Interviewer: The target is a gamma-glutamylcyclotransferase family protein from Allobaculum.

Target sequence: MKYYAAYGSNLHLEQMKERCPNAIPIGTARLADWKLVFKGDKGEFYLSIVPKQGAFADAGIWQVDAQDEAALDEYEEYPALYKKFTLDLPVSFFDGHRESLPVFLYAIPLGFADGRPEEEYVQICEAGCHDFSLDPAPLFAALERVPAQTGQKS

Starting minibinder: MKLTEKQIDELIKALEKLFKKKKDVKQSDIDDIAIQFFSNNKDIDEDDYAMIKYIAWMFMLDYQDGLSSLEEALDKLRKILKKEFEEDQ

Predicted complex (target, then binder):
Amino acid sequence: MKYYAAYGSNLHLEQMKERCPNAIPIGTARLADWKLVFKGDKGEFYLSIVPKQGAFADAGIWQVDAQDEAALDEYEEYPALYKKFTLDLPVSFFDGHRESLPVFLYAIPLGFADGRPEEEYVQICEAGCHDFSLDPAPLFAALERVPAQTGQKS
Amino acid sequence: MKLTEKQIDELIKALEKLFKKKKDVKQSDIDDIAIQFFSNNKDIDEDDYAMIKYIAWMFMLDYQDGLSSLEEALDKLRKILKKEFEEDQ
Repeated sequence: MKYYAAYGSNLHLEQMKERCPNAIPIGTARLADWKLVFKGDKGEFYLSIVPKQGAFADAGIWQVDAQDEAALDEYEEYPALYKKFTLDLPVSFFDGHRESLPVFLYAIPLGFADGRPEEEYVQICEAGCHDFSLDPAPLFAALERVPAQTGQKS
Repeated sequence: MKLTEKQIDELIKALEKLFKKKKDVKQSDIDDIAIQFFSNNKDIDEDDYAMIKYIAWMFMLDYQDGLSSLEEALDKLRKILKKEFEEDQ
């Protein structure tokens, strides 16, 4: 059993239930000094994070088992697209309990390009923010930093 | 704000030595390398230090899963460090 921090489309409860049937949403955590960015290649761009003093993002925290982690690795195309690492985050549990927990996260490496995601992907991420009662402002700030483009693939 | 070629070489050599010495490198092992690197290079600010550590995590931990040779992983790491921290930037 491990804790997984989602900051993108895996915040969306409906999608996550399909991907990881044993996963349990347990709370939220602030990613202080991290900034949301859009990374990808071949016209397909998705959320990632990078360190940035003074910035923040918010994550929904999932309790996951080994089967759930294997499913996440496949969905994220780990390790070819997303890489995986661990942070200690101050988790605010839905029951009001607060505790610093080791969580794992996925991120697209800096070697990938910046670009604008598909509108449907953004809508899923925004729905996920609402599912976890998180402010989507960091999501839209990241979107503002990439110019609108026509003809994006996928 | 910027990394010199010598500083990049210092970090690359330290990581290479770690991965040649230890079969099961953990994230904390890379953190220790980054701490020593930062201690030796006090002109690097906290934002740049955090980014350098992050880049090292991203490019080195996957090497031990057989996705690349050590030489390939170190070459990718060098290229991204140069791109992000060019002296003339």

All structures and outcomes here are predicted by computation, not measured in a laboratory.

What happens with the first candidate, Y54F+L61Q, on the binder's third helix?

Designer: It scores above the start and becomes the best design so far. Phe54 gives up tyrosine's hydrogen bond to the target's Ile49 backbone, but keeps packing against target Trp34, Val50, Pro51 and Phe85 and adds Ala107 and Leu110, a largely nonpolar patch. Leu61 only grazed target Lys84, whereas Gln61's amide hydrogen-bonds to its backbone. Either change could be responsible.

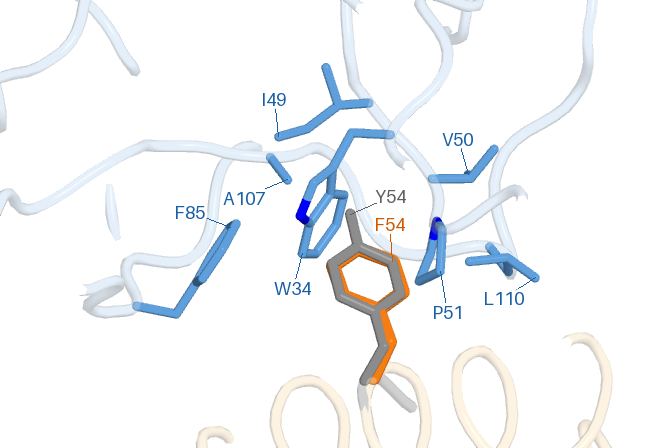
Y54F, with the old side chain gray, the new one orange and target residues, including Trp34, Pro51 and Phe85, blue. Dashes in these pictures mark polar contacts in a single prediction; only those that persist from model to model count as bonds in the text.

Interviewer: Building on that, what about S39K+D47E+A56L+Q61F?

Designer: It underperforms in silico. On helix 3, Glu47 and Phe61 still touch the target but lose the backbone hydrogen bonds to its Gln53 and Lys84, a plausible cost. Positions 39 and 56 make no steady contact either way.

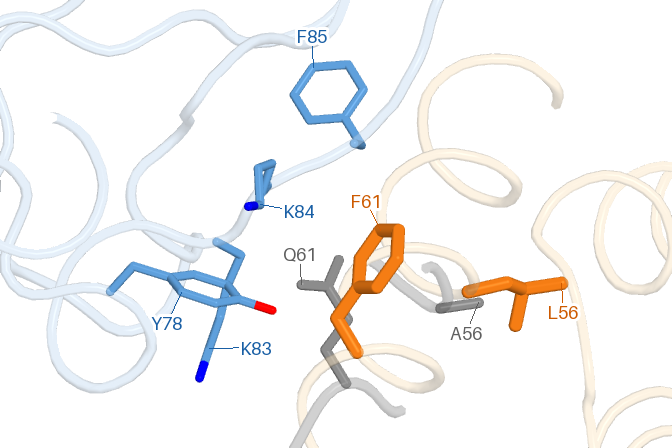
Q61F and A56L, with target Tyr78, Lys83, Lys84 and Phe85.

Interviewer: And D65E+L67K, at the end of helix 3 and in the following loop?

Designer: That scores far below the best design so far. Asp65 hydrogen-bonded to target Tyr78, and both original residues lay against target Pro79. The replacements abandon those contacts, and Lys67's new salt bridge to target Glu77 apparently cannot compensate.

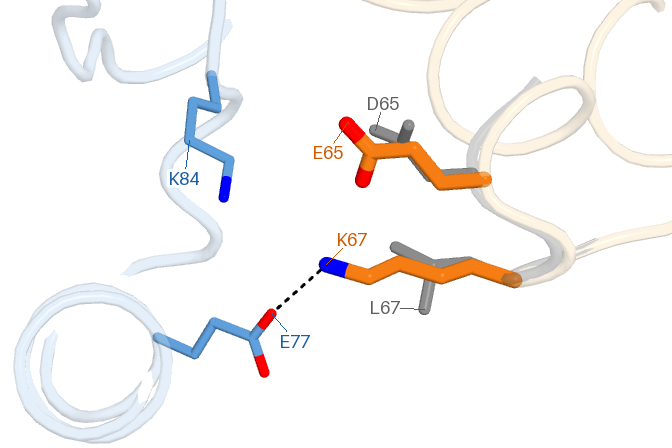
L67K and D65E near target Glu77 and Lys84, with the old binder laid onto the new pose.

Interviewer: How does M58L fare, midway along helix 3?

Designer: It outperforms the best design so far in silico and is carried forward. Both side chains rest against target Lys83 and Phe85, so the contacts don't explain the gain. Leucine is less flexible and may lose less freedom on settling there.

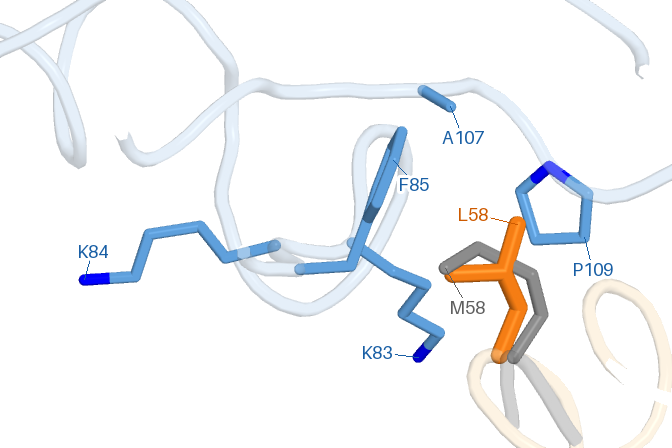
M58L, with target Lys83, Phe85, Ala107 and Pro109.

Interviewer: What about D47F, early in that helix?

Designer: It underperforms by a wide margin in silico. The ring touches target Asp33 and Gln53 but cannot reproduce aspartate's hydrogen bond to the Gln53 backbone. The binder's Ala50 also leaves target Pro51. This polar spot seems to favor a hydrogen-bonding partner.

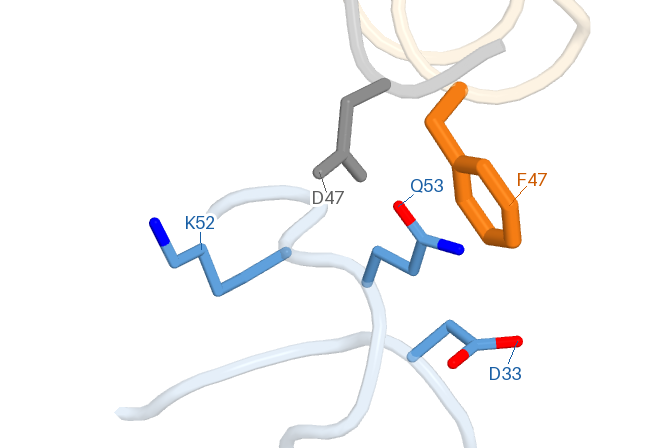
D47F, with target Asp33, Lys52 and Gln53.

Interviewer: Next is A50E+L58I+F59R+L67K.

Designer: It scores far below the best design so far, and no reliable complex is predicted. Three charges replace side chains that lay against target Pro51, Pro109 and Pro79, while isoleucine brings a branch close to the helix backbone at 58. Their effects can't be separated.

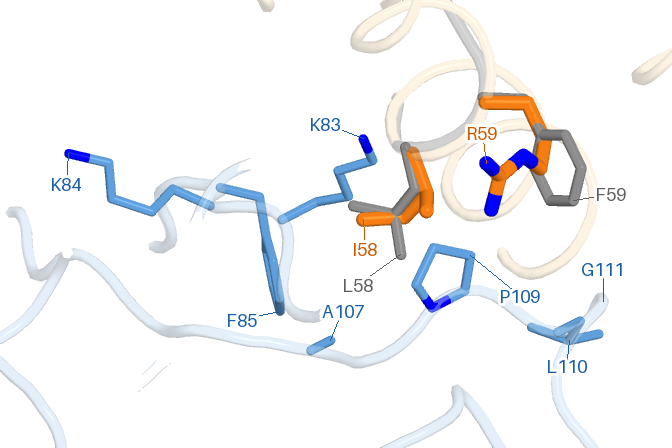
L58I and F59R laid onto the earlier design's pose, near target Lys83, Phe85 and Pro109.

Interviewer: What does A50M do alone?

Designer: This helix 3 change underperforms in silico. Methionine meets target Pro51 just as alanine did, gaining no new partner for its length. The contacts leave the drop unexplained.

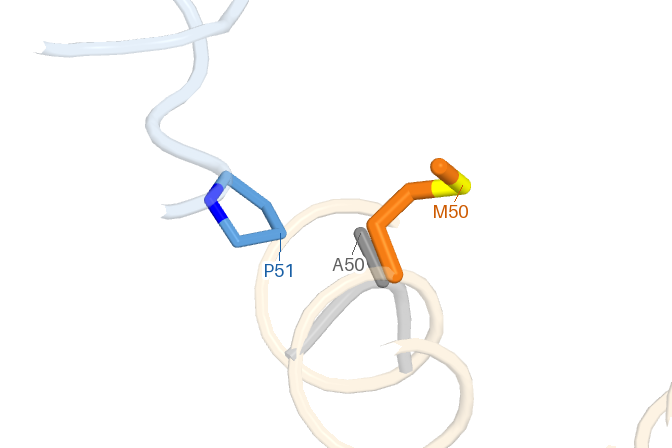
A50M beside target Pro51.

Interviewer: And the combination D47F+A50M?

Designer: The pair scores below the best design so far. Phe47 spreads over target Pro51, Lys52 and Gln53, again without the hydrogen bond, while Met50 only brushes Pro51. The two bulky groups may compete for that surface.

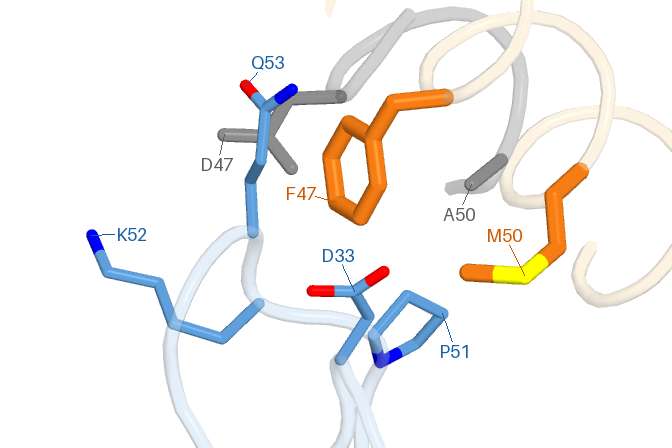
D47F and A50M, with target Asp33, Pro51, Lys52 and Gln53.

Interviewer: How about D47I+L58M?

Designer: In silico, it underperforms badly. Ile47 touches target Lys52 and Gln53 but cannot hydrogen-bond through its side chain. Met58 shifts from target Phe85 toward Ala107 and Pro109, undoing an earlier favorable change. Both probably contribute.

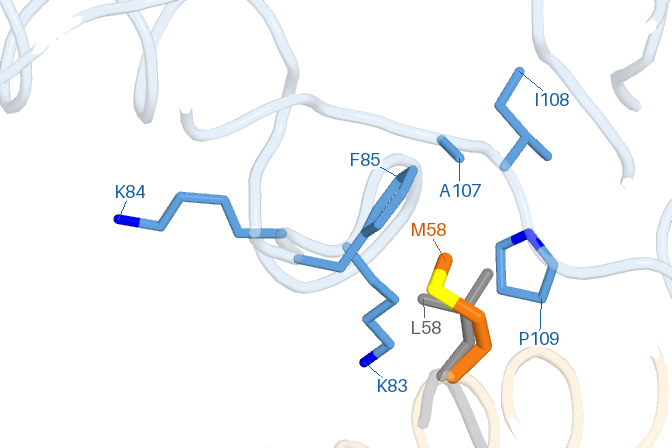
L58M, with target Lys83, Phe85, Ala107 and Pro109.

Interviewer: What comes of K42P+A50M+F59D+I80L?

Designer: It scores above the best design so far and takes its place. Pro42, in a loop, has no steady target contact. Met50 stays on target Pro51, Asp59 on helix 3 largely gives up phenylalanine's contact with target Pro109, and position 80 on helix 4 moves from target Leu110 to Gly111. The binder's Trp57 gains a hydrogen bond to the target's Lys84 backbone. No single change can be credited, and A50M was unfavorable alone.

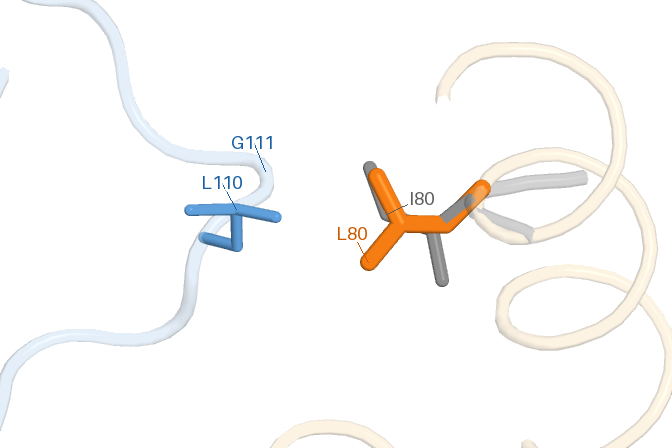
I80L, with target Leu110 and Gly111.

Interviewer: From there, what about M51Q+E86L?

Designer: It scores about level and isn't kept. On helix 3, Gln51 trades methionine's contact with target Val50 for a hydrogen bond to the neighboring Pro51 backbone, perhaps an even exchange. Position 86, in the binder's tail, has no steady contact before or after.

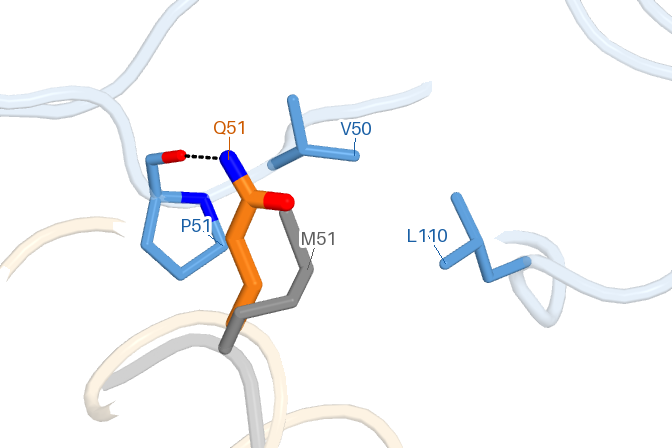
M51Q, with target Val50, Pro51 and Leu110.

Interviewer: And W57F, on helix 3?

Designer: It underperforms in silico. Phenylalanine still lies against target Phe85 but lacks tryptophan's ring NH, which donated a hydrogen bond to the target's Lys84 backbone. An aromatic ring alone seems insufficient.

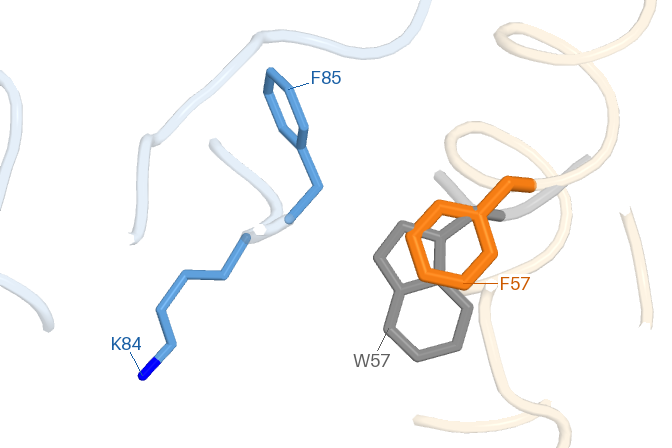
W57F, with target Lys84 and Phe85.

Interviewer: What happens with F54A?

Designer: The candidate scores below the best design so far. Phenylalanine reached target Trp34, Ile49, Val50, Pro51, Phe85 and Ala107, but alanine's methyl reaches only Pro51. That probably leaves the hydrophobic patch underfilled, despite new contacts from the binder's Asp59 to target Pro109 and Leu110.

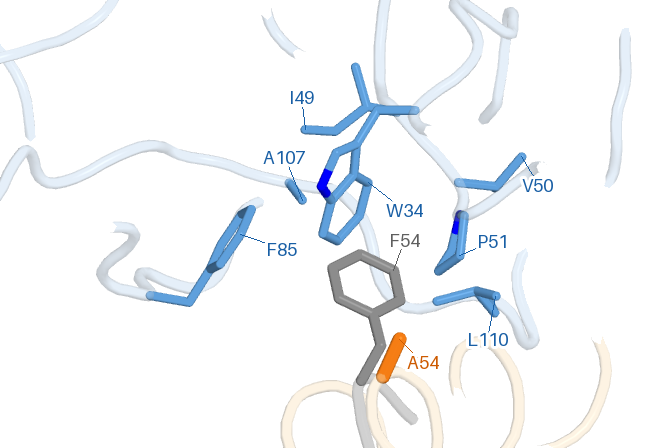
F54A, with target Trp34, Val50, Pro51, Phe85 and Ala107.

Interviewer: How does M51Y compare?

Designer: It scores roughly the same, so methionine stays. Tyrosine leaves target Val50 and Pro51 for Leu110, exchanging one nonpolar surface for another. This position appears to accept several uncharged side chains.

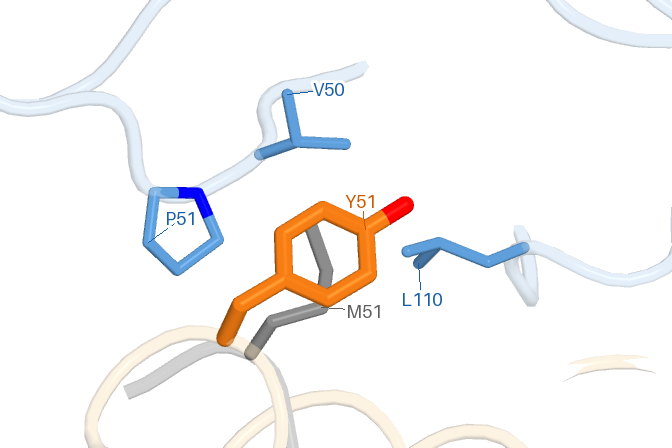
M51Y, with target Val50, Pro51 and Leu110.

Interviewer: What about D47P+D62L+D65A+L80F?

Designer: It underperforms severely in silico, with no dependable binding arrangement. Helix 3 loses the aspartates that hydrogen-bonded to target Gln53 and Tyr78 and formed a salt bridge with target Lys83. Proline may also disturb the helix, and phenylalanine adds bulk beside target Gly111. Any of these could matter.

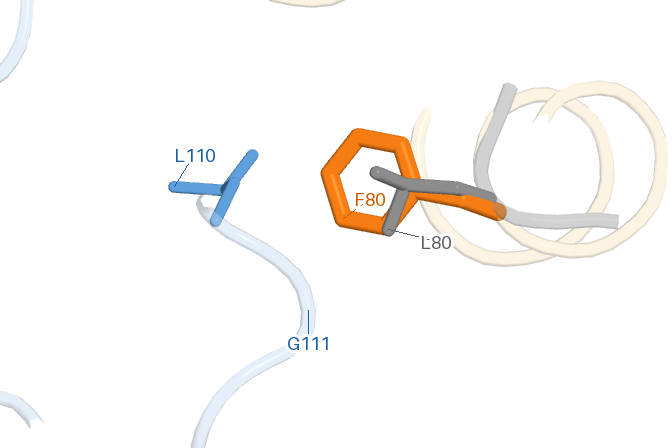
L80F laid onto the earlier design's pose, near target Leu110 and Gly111.

Interviewer: And D47F+M50K+L58M+L67K?

Designer: That scores far below the best design so far. Phe47 forfeits the hydrogen bond to target Gln53, and the lysines leave target Pro51 and Pro79, although Lys67 hydrogen-bonds to the target's Ala80 backbone. Met58 keeps leucine's partners. The binder's Asp65 also releases target Tyr78, so the losses may add up at both ends of the helix.

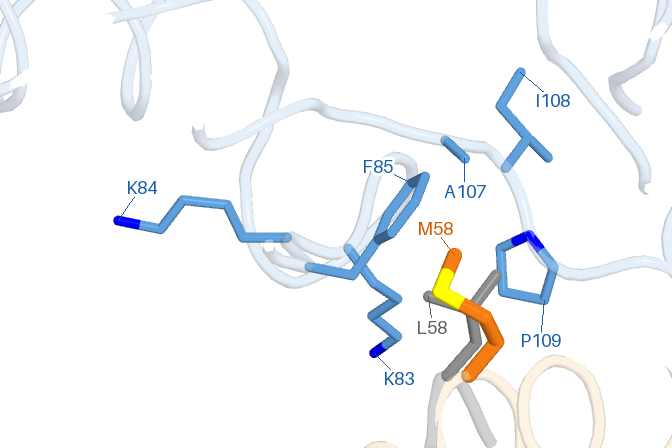
L58M, with target Lys83, Phe85 and Ala107.

Interviewer: What does M51E+L58D do?

Designer: It underperforms heavily in silico, and its placement on the target is uncertain. Met51 covered target Val50 and Pro51, and Leu58 lay against target Lys83, Phe85 and Ala107. Burying carboxylates against these mostly nonpolar surfaces is probably costly, even with a lysine nearby.

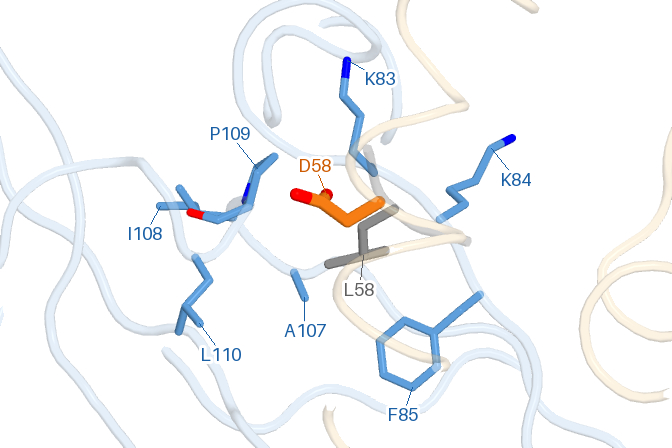
L58D laid onto the earlier design's pose, near target Lys83, Phe85 and Ala107.

Interviewer: And D88N, in the binder's tail?

Designer: It scores about even and isn't adopted. Neither residue makes steady contact with the target, which probably explains why removing the charge matters so little.

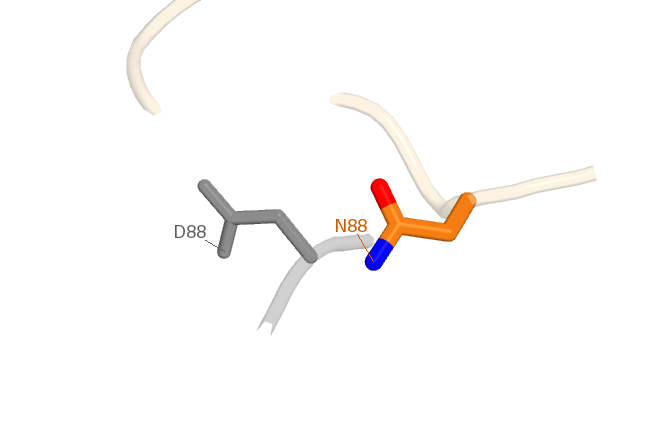
D88N, with the old binder laid onto the new pose and no target residue close enough to draw.

Interviewer: Which design is best overall?

Designer: The one carrying K42P+A50M+Y54F+M58L+F59D+L61Q+I80L. It scores far above the start, with a confidently predicted interface.

Final sequence: MKLTEKQIDELIKALEKLFKKKKDVKQSDIDDIAIQFFSNNPDIDEDDYMMIKFIAWLDMQDYQDGLSSLEEALDKLRKLLKKEFEEDQ

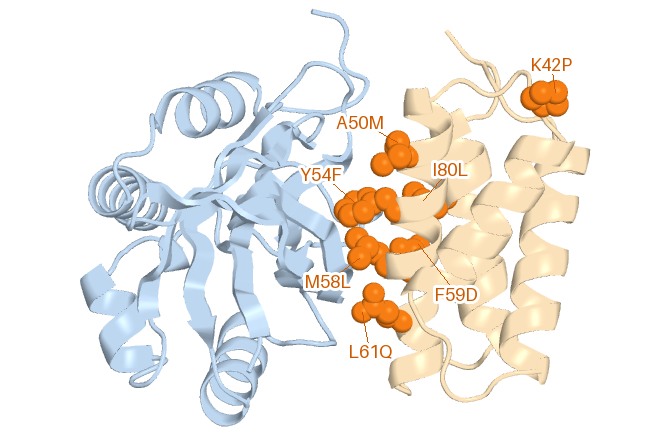
The whole final complex, with the target pale blue, the binder pale orange and side chains that differ from the start as orange spheres.

Interviewer: What does this target want from a binder?

Designer: The predictions favor a helix with a hydrophobic center and polar anchors. In the center, position 54 suits a large nonpolar ring against target Trp34, Val50, Pro51 and Phe85. Position 58 prefers leucine to methionine, and tryptophan at 57 offers both packing and a backbone hydrogen bond.

The anchors are Asp47 to the target's Gln53 backbone, Gln61 to its Lys84 backbone, Asp62 to its Lys83 and Asp65 to its Tyr78, with the binder's Leu67 covering target Pro79. Only Asp47 among these is tested alone, so the evidence for the others is weaker. Position 51 tolerates glutamine or tyrosine, and the tail changes make little difference.

The predictions argue against replacing Asp47, shrinking 54 or removing the ring NH at 57. Candidates with a charge at 50, 51, 58 or 67 all score far lower too, though always alongside other changes.